User: A phenylalanine sits beside a proline in a loop of my target, a ribosomal protein eL8/eL30/eS12/Gadd45 domain-containing protein. How does this minibinder meet it?

Target: MTKKISSAQIKKLLKAGSLIMGTERSVKSLRLGKVEKVLVSSNCPARVEKNINHYAGLNKTEIHKLNYPNDTLGVICKKPFSISVLAVIKGANK

Starting binder: DDEDDEREIIADAYKILQKIAQQPQNPPPDDDDPENAAGGTDEQRQAAYLRNYKRAIRRLEQQ

Folding the sequences together gives this model.
């Protein structure tokens, strides 16, 4: 595999303030062009993933399917709720 | 390193599990994920979060 995103890497992104959590917020950020890539849970609902594919495709934003289901992503992100979609914010700052 | 980060994730998860067990949690601010749909009382949401958290922690510990 040429790339793997582990729970430790997600934690590092969370600590850096680089993650947007949730489908609606991620779509808004995708439309604004702020997203470097989108991470979706292994069990992301088909309707949600189709919506993400649509908006990510408009800006050619990478989508990566994680090996974690959404309840596990909630735990990694220190939230009591499940998370199916994470948006990684572009780190460029001038 | 990464092993320390993974251990910290699990340790933090147990702290959050304890909070969920002791008090109701607010619904997610982005509630268009169907699995998080707010449709019950605070107590029902608390029970669902507890089940999901325990299951997720067990999964992480087995990896």

Reply: No binder here has been made or assayed, so structures and outcomes alike are predictions. The binder's long loop and second helix gather around target Pro80 and Phe81. Its first helix sets acidic side chains against target Lys11 and Lys78, while arginines on the second pair with target Asp71. Each mutant is built on the best design so far, the incumbent, and compared with it.

User: Tell me if D33A with Y53R compromises binding.

Reply: Yes, predicted binding is compromised. In the binder's loop, Ala33 cannot keep aspartate's hydrogen bond to target Ser84. On the second helix, Arg53 retains tyrosine's bond to the target's Lys79 backbone but no longer rests on Pro80.

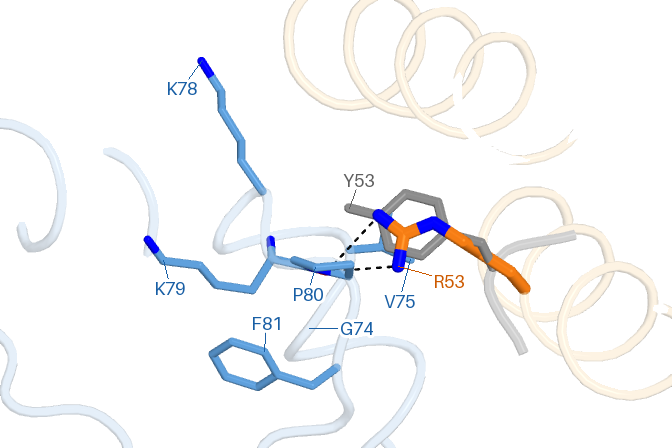
Y53R near target Val75, Lys79 and Pro80, with the old side chain gray, the new one orange and target residues blue. Only one of the repeated predictions is pictured each time, with dashes for its possible hydrogen bonds; some don't hold up in repeat predictions, and the text doesn't count them.

User: Does I9W with R59H weaken or strengthen binding?

Reply: It greatly weakens it in the model. On the first helix, Trp9 reaches target Leu14 and Lys78 but leaves Ser7, which isoleucine touches. On the second, His59 loses arginine's salt bridge to target Asp71 and hydrogen bond to Thr72.

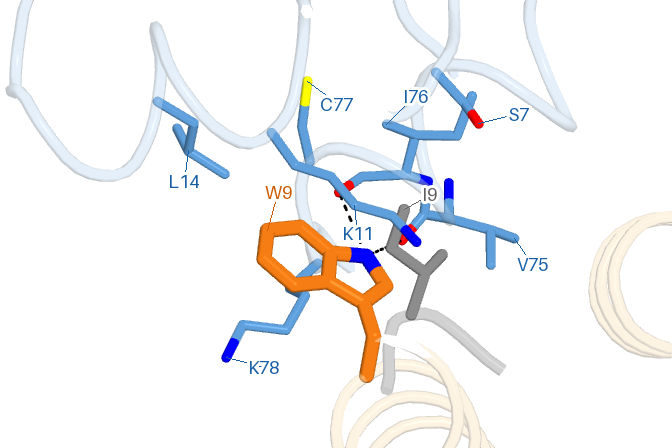
I9W beside target Lys11, Leu14, Ile76 and Lys78.

User: Is E8K with R55Y expected to enhance or reduce affinity?

Reply: It is expected to reduce it sharply, and the mutant cannot be placed reliably. Binder Glu8 and Arg55 form salt bridges with target Lys11 and Asp71 in the incumbent, so both helices probably lose a charge match.

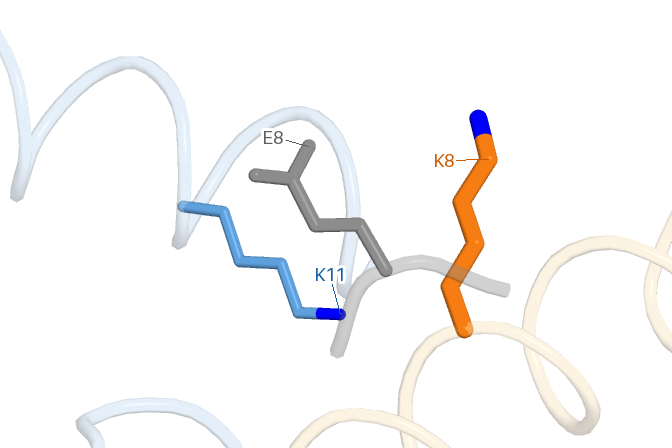
E8K beside target Lys11.

User: Tell me if D33H with N36R compromises binding.

Reply: Yes, severely, by prediction. Binder His33 gives up the bond to target Ser84 and only grazes Asn70. Arg36, also in the binder's loop, loses asparagine's packing on target Phe81 and its bond to the Ser82 backbone.

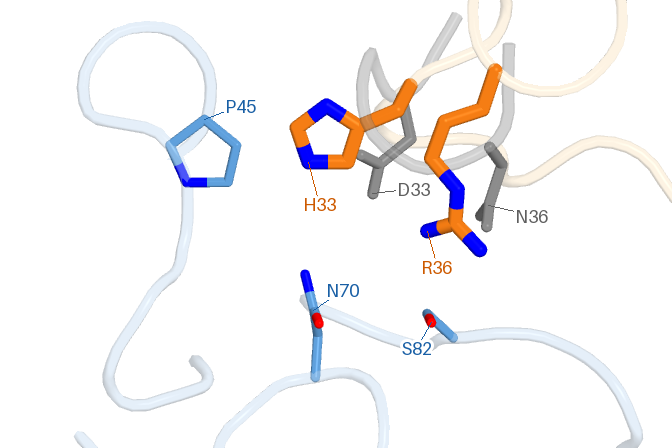
D33H and N36R near target Pro45, Asn70 and Ser82, with the old binder laid onto the new pose.

User: Does I9W with D33L weaken or strengthen binding?

Reply: It weakens modelled binding considerably. Binder Trp9 again leaves target Ser7 and reaches Lys78, while binder Leu33 finds no lasting partner to replace target Ser84. The binder shifts, perhaps to accommodate the bulky tryptophan.

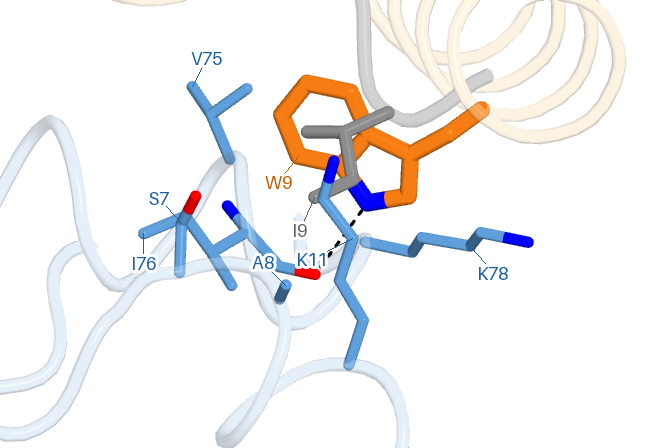
I9W near target Lys11, Val75, Ile76 and Lys78.

User: Is I9F with D30W expected to enhance or reduce affinity?

Reply: A large reduction is expected, with no dependable bound structure. Binder Ile9 fits among target Ser7, Lys11 and Ile76, and loop residue Asp30 bonds to the target's Arg25 backbone. Aromatic rings may be too large for either spot.

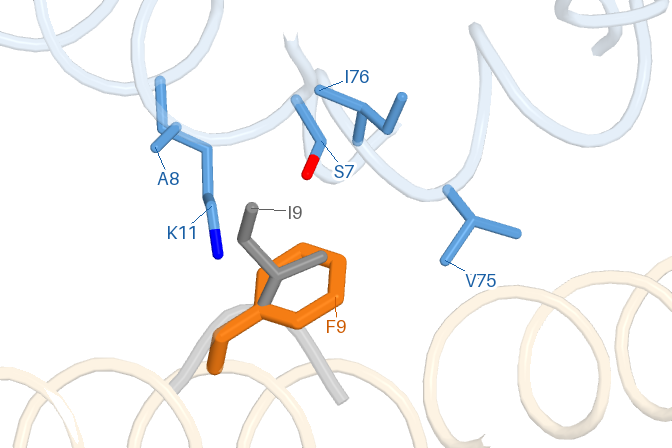
I9F near target Ser7, Lys11 and Ile76.

User: Tell me if D12T with A56G compromises binding.

Reply: Yes, computed binding suffers. On the first helix, Thr12 still touches target Lys78 but lacks the charge for a salt bridge. On the second, Gly56 trades alanine's packing on target Asp71, Thr72 and Val75 for a backbone hydrogen bond to Thr72, and may loosen the helix.

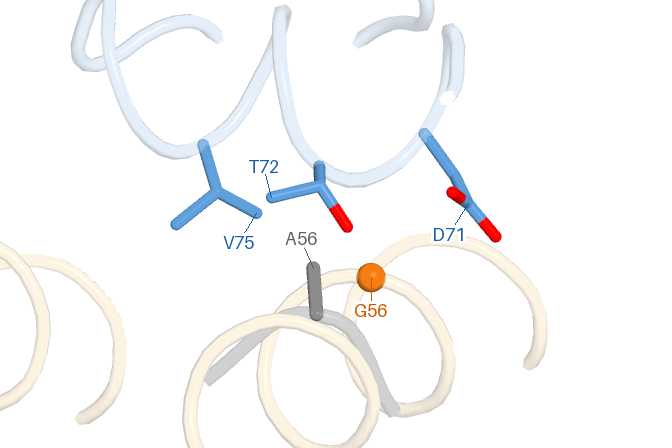
A56G opposite target Asp71, Thr72 and Val75.

User: Does D33L with Y53V weaken or strengthen binding?

Reply: It strengthens predicted binding, and this mutant becomes the incumbent. Binder Leu33 exchanges a hydrogen bond for packing against target Pro45, Ser82 and Ser84. Binder Val53 keeps only target Pro80, while binder Ile9 and Ala13 gain contact with target Val75. Since Leu33 finds no partner alongside I9W, its fit seems to depend on how the rest of the binder sits.

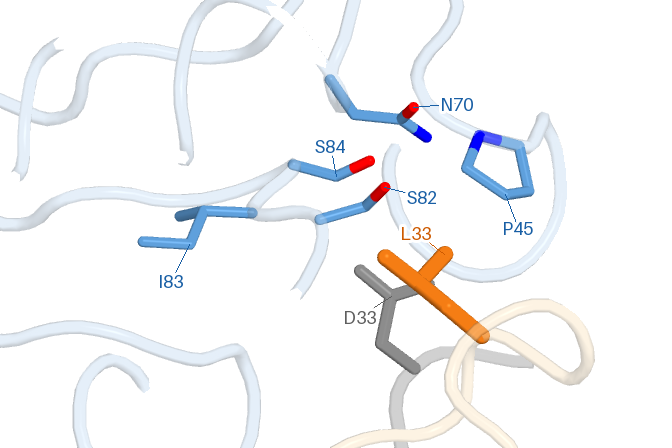
D33L among target Pro45, Ser82 and Ser84.

User: Is D30T with L33Q expected to enhance or reduce affinity?

Reply: It is expected to reduce it steeply, and the binder's placement becomes uncertain. Polar Gln33 may suit target Pro45 less than leucine does. Thr30 removes a negative charge near target Glu24, but any relief appears insufficient.

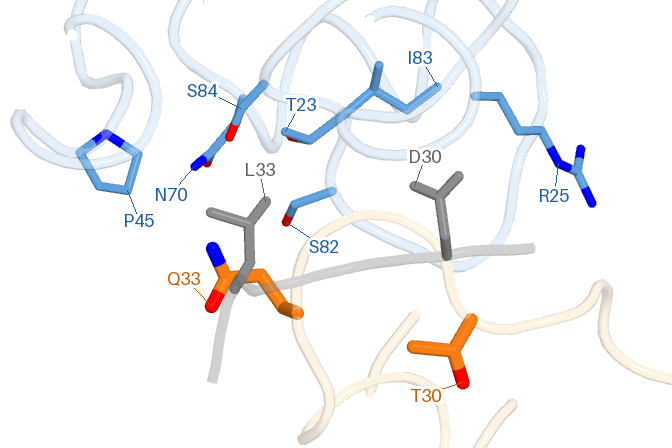
D30T and L33Q near target Thr23, Arg25, Pro45 and Ser84.

User: Tell me if D1S with K15E compromises binding.

Reply: It doesn't; predicted binding strengthens, and both edits join the incumbent. Neither the binder's first residue nor position 15 on its first helix holds the target steadily, before or after, so direct contacts don't explain this. Elsewhere, binder Pro29 gains target Met21, and binder Asp32 bonds to target Thr23.

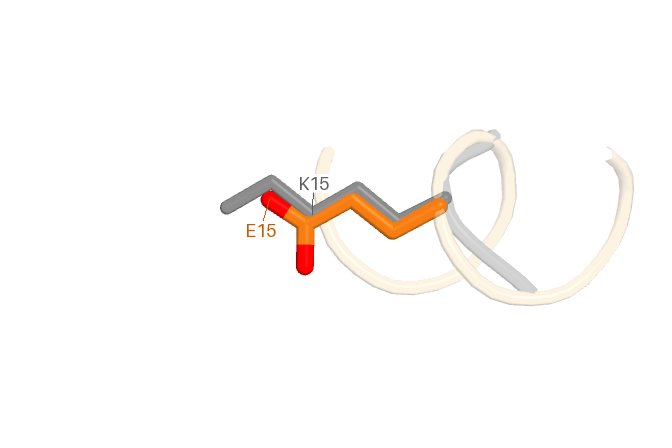
K15E, with no target residue near enough to be drawn.

User: Does N26E with P28S weaken or strengthen binding?

Reply: Neither; modelled binding is about steady, and the incumbent stays. In the binder's loop, Asn26 only brushes target Phe81, whereas Glu26 lies against it and pairs with target Lys79. Binder Ser28 still meets Phe81, but losing proline's rigidity may offset the new salt bridge.

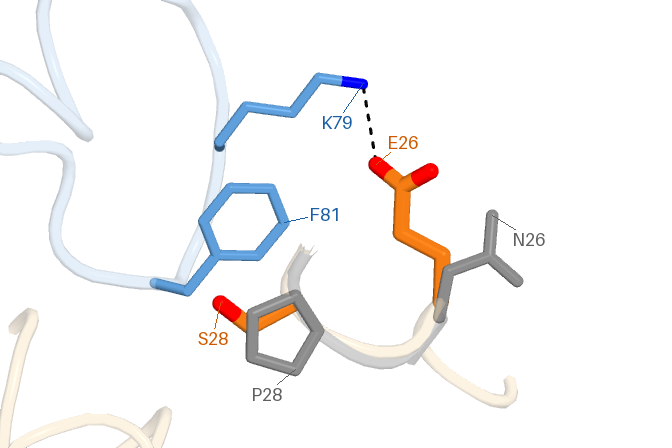
N26E and P28S beside target Lys79 and Phe81.

User: Is I16V with N26E expected to enhance or reduce affinity?

Reply: It is expected to do neither, so the pair is not kept. Binder Glu26 again pairs with target Lys79. On the first helix, the shorter Val16 keeps target Lys78 and Pro80 but loses Val75 and Lys79, so the changes may cancel.

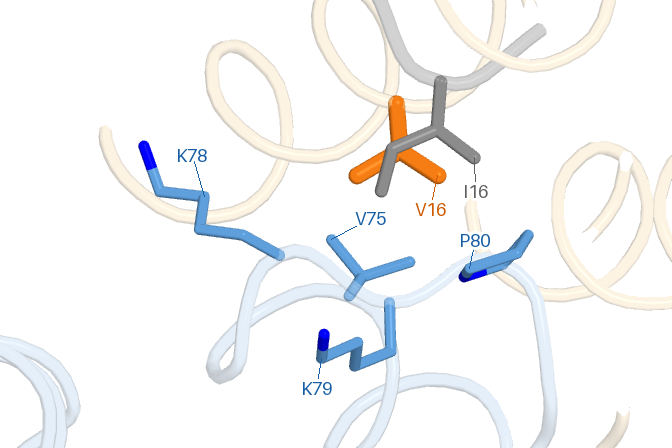
I16V facing target Val75, Lys78, Lys79 and Pro80.

User: Tell me if Y14P with P28S compromises binding.

Reply: Yes, the predicted loss is large. Binder Ser28 now hardly reaches target Phe81, and position 14 has no lasting contact either way. Because P28S is tolerated alongside N26E, proline distorting the first helix is the likelier cause.

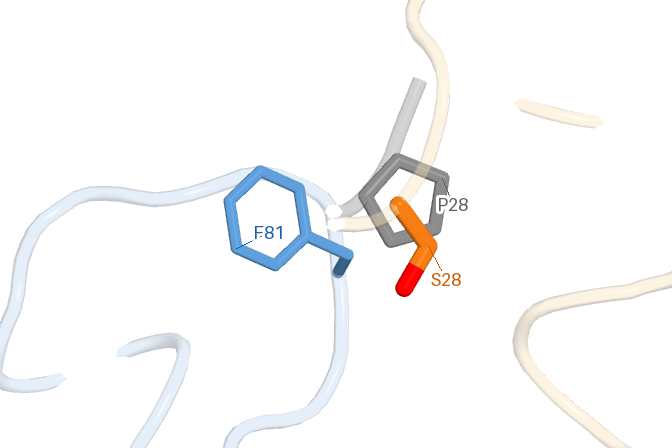
P28S beside target Phe81.

User: Does N36F with Y49V weaken or strengthen binding?

Reply: It weakens computed binding greatly. Binder Phe36 touches target Phe81 but lacks the amide that bonds to the Ser82 backbone. On the second helix, Val49 keeps target Pro80 but loses tyrosine's contact with Phe81. Binder Asp30 also loses its bonds to the target's backbone.

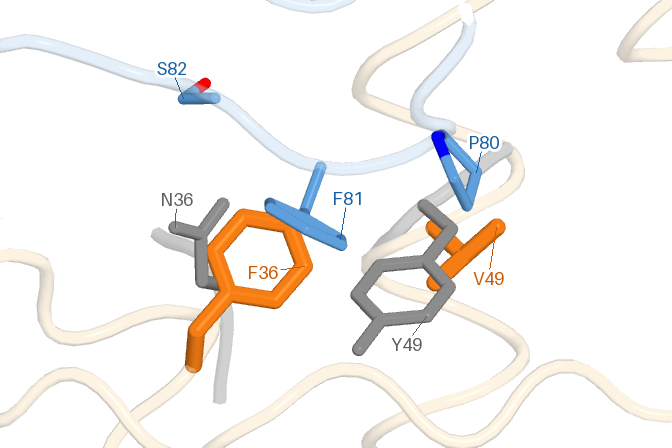
N36F and Y49V around target Pro80, Phe81 and Ser82.

User: Is D5E with I16V expected to enhance or reduce affinity?

Reply: Little change is expected, and the incumbent stands. On the first helix, Asp5 scarcely reaches target Ser7, while the longer Glu5 hydrogen-bonds to both Ser7 and Tyr68. Binder Val16 again loses target Val75 and Lys79, possibly spending that gain.

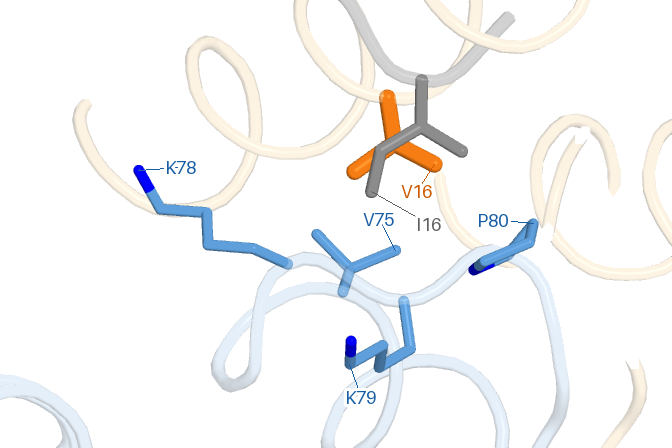
I16V near target Val75, Lys78, Lys79 and Pro80.

User: Tell me if P28Y with V53L compromises binding.

Reply: Yes, heavily, in a prediction that yields no trustworthy arrangement. Binder Pro28 and Val53 rest on target Phe81 and Pro80 respectively in the incumbent, and larger replacements may crowd that loop.

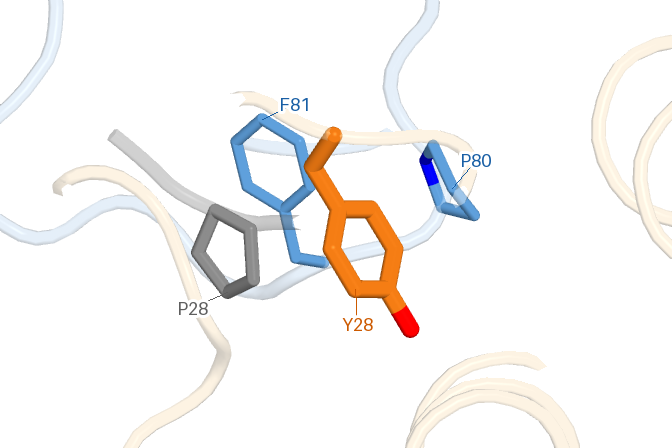
P28Y near target Pro80 and Phe81, with the mutant laid onto the earlier design's pose.

User: Does D12W with P29L weaken or strengthen binding?

Reply: It weakens predicted binding drastically, leaving the complex uncertain. Tryptophan cannot reproduce binder Asp12's salt bridges to target Lys11 and Lys78. Leucine may also reshape the loop where binder Pro29 meets target Met21, Arg25 and Phe81.

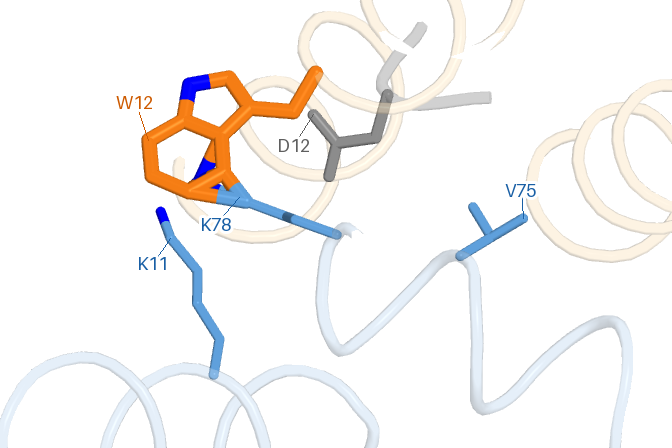
D12W near target Lys11, Val75 and Lys78.

User: Is I9P with D32E expected to enhance or reduce affinity?

Reply: It is expected to reduce it. Binder Ile9 touches target Ser7, Thr72, Val75 and Ile76, whereas proline keeps only Ile76 and may strain the helix. In the binder's loop, Glu32 stays against target Thr23 but loses aspartate's hydrogen bond.

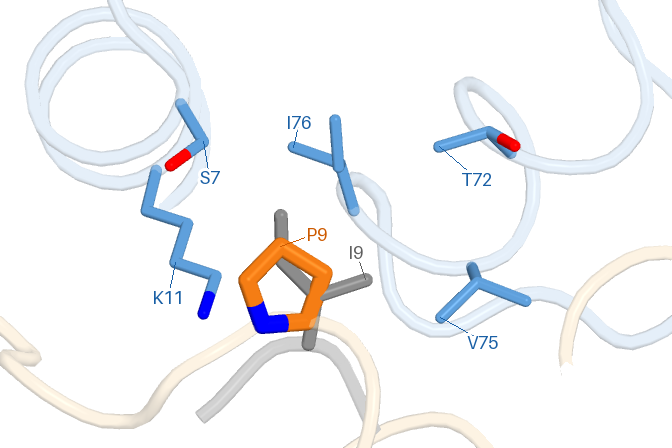
I9P near target Ser7, Thr72, Val75 and Ile76.

User: Tell me if D5E with N26E compromises binding.

Reply: It doesn't; modelled binding strengthens, and both edits are kept. Glancing contacts give way to hydrogen bonds from binder Glu5 to target Ser7 and Tyr68, and a salt bridge from binder Glu26 to target Lys79. Each edit is about neutral alongside I16V, so either valine masks their benefit or both are needed.

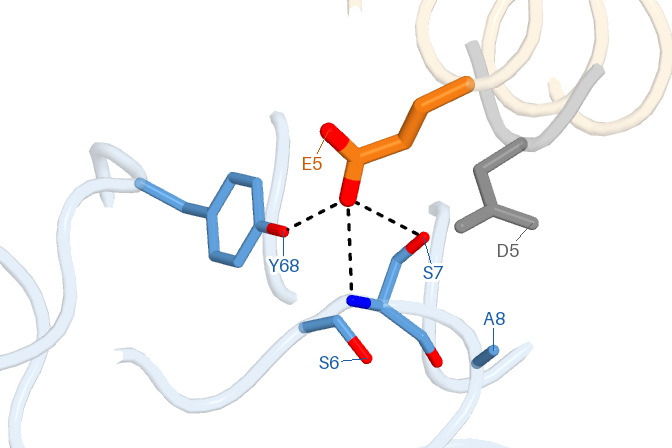
D5E beside target Ser7 and Tyr68.

User: Which design comes out best overall?

Reply: The incumbent carrying D1S, D5E, K15E, N26E, D33L and Y53V. It is predicted to bind far better than the start, with a confidently modelled interface.

Final binder: SDEDEEREIIADAYEILQKIAQQPQEPPPDDDLPENAAGGTDEQRQAAYLRNVKRAIRRLEQQ

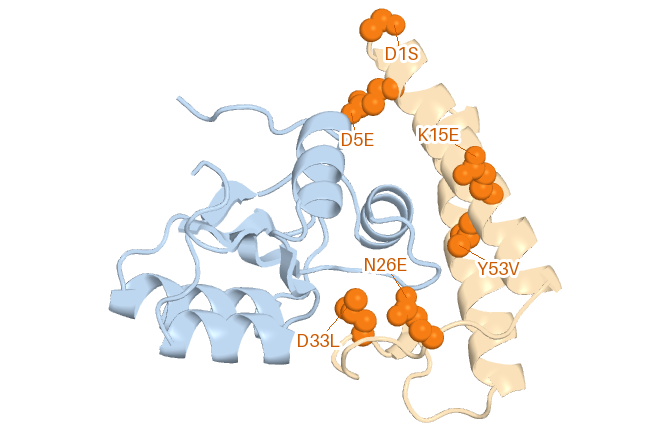
The whole final complex, with the target pale blue, the binder pale orange and side chains that differ from the start as orange spheres.

User: What does this target want from a binder?

Reply: The predictions favor close nonpolar packing bordered by matched charges, though paired edits make each position's role an inference. Binder Ile9 and Ile16 cover the patch around target Val75, while binder Pro28, Pro29, Tyr49 and a compact Val53 surround target Pro80 and Phe81. With Val53 present, binder Leu33 fits against target Pro45.

Around that core, they favor acids at binder positions 12 and 26 for the target's lysines, and arginines at 55 and 59 for target Asp71. Hydrogen bonds seem to need the proper reach: binder Glu5 for target Ser7 and Tyr68, binder Asp32 for target Thr23, and binder Asp30 and Asn36 for the target's backbone.

They disfavor aromatics at binder position 9, prolines within the first helix, extra bulk at 28 and 53 together, and edits that strip away the salt bridges to target Lys78 or Asp71.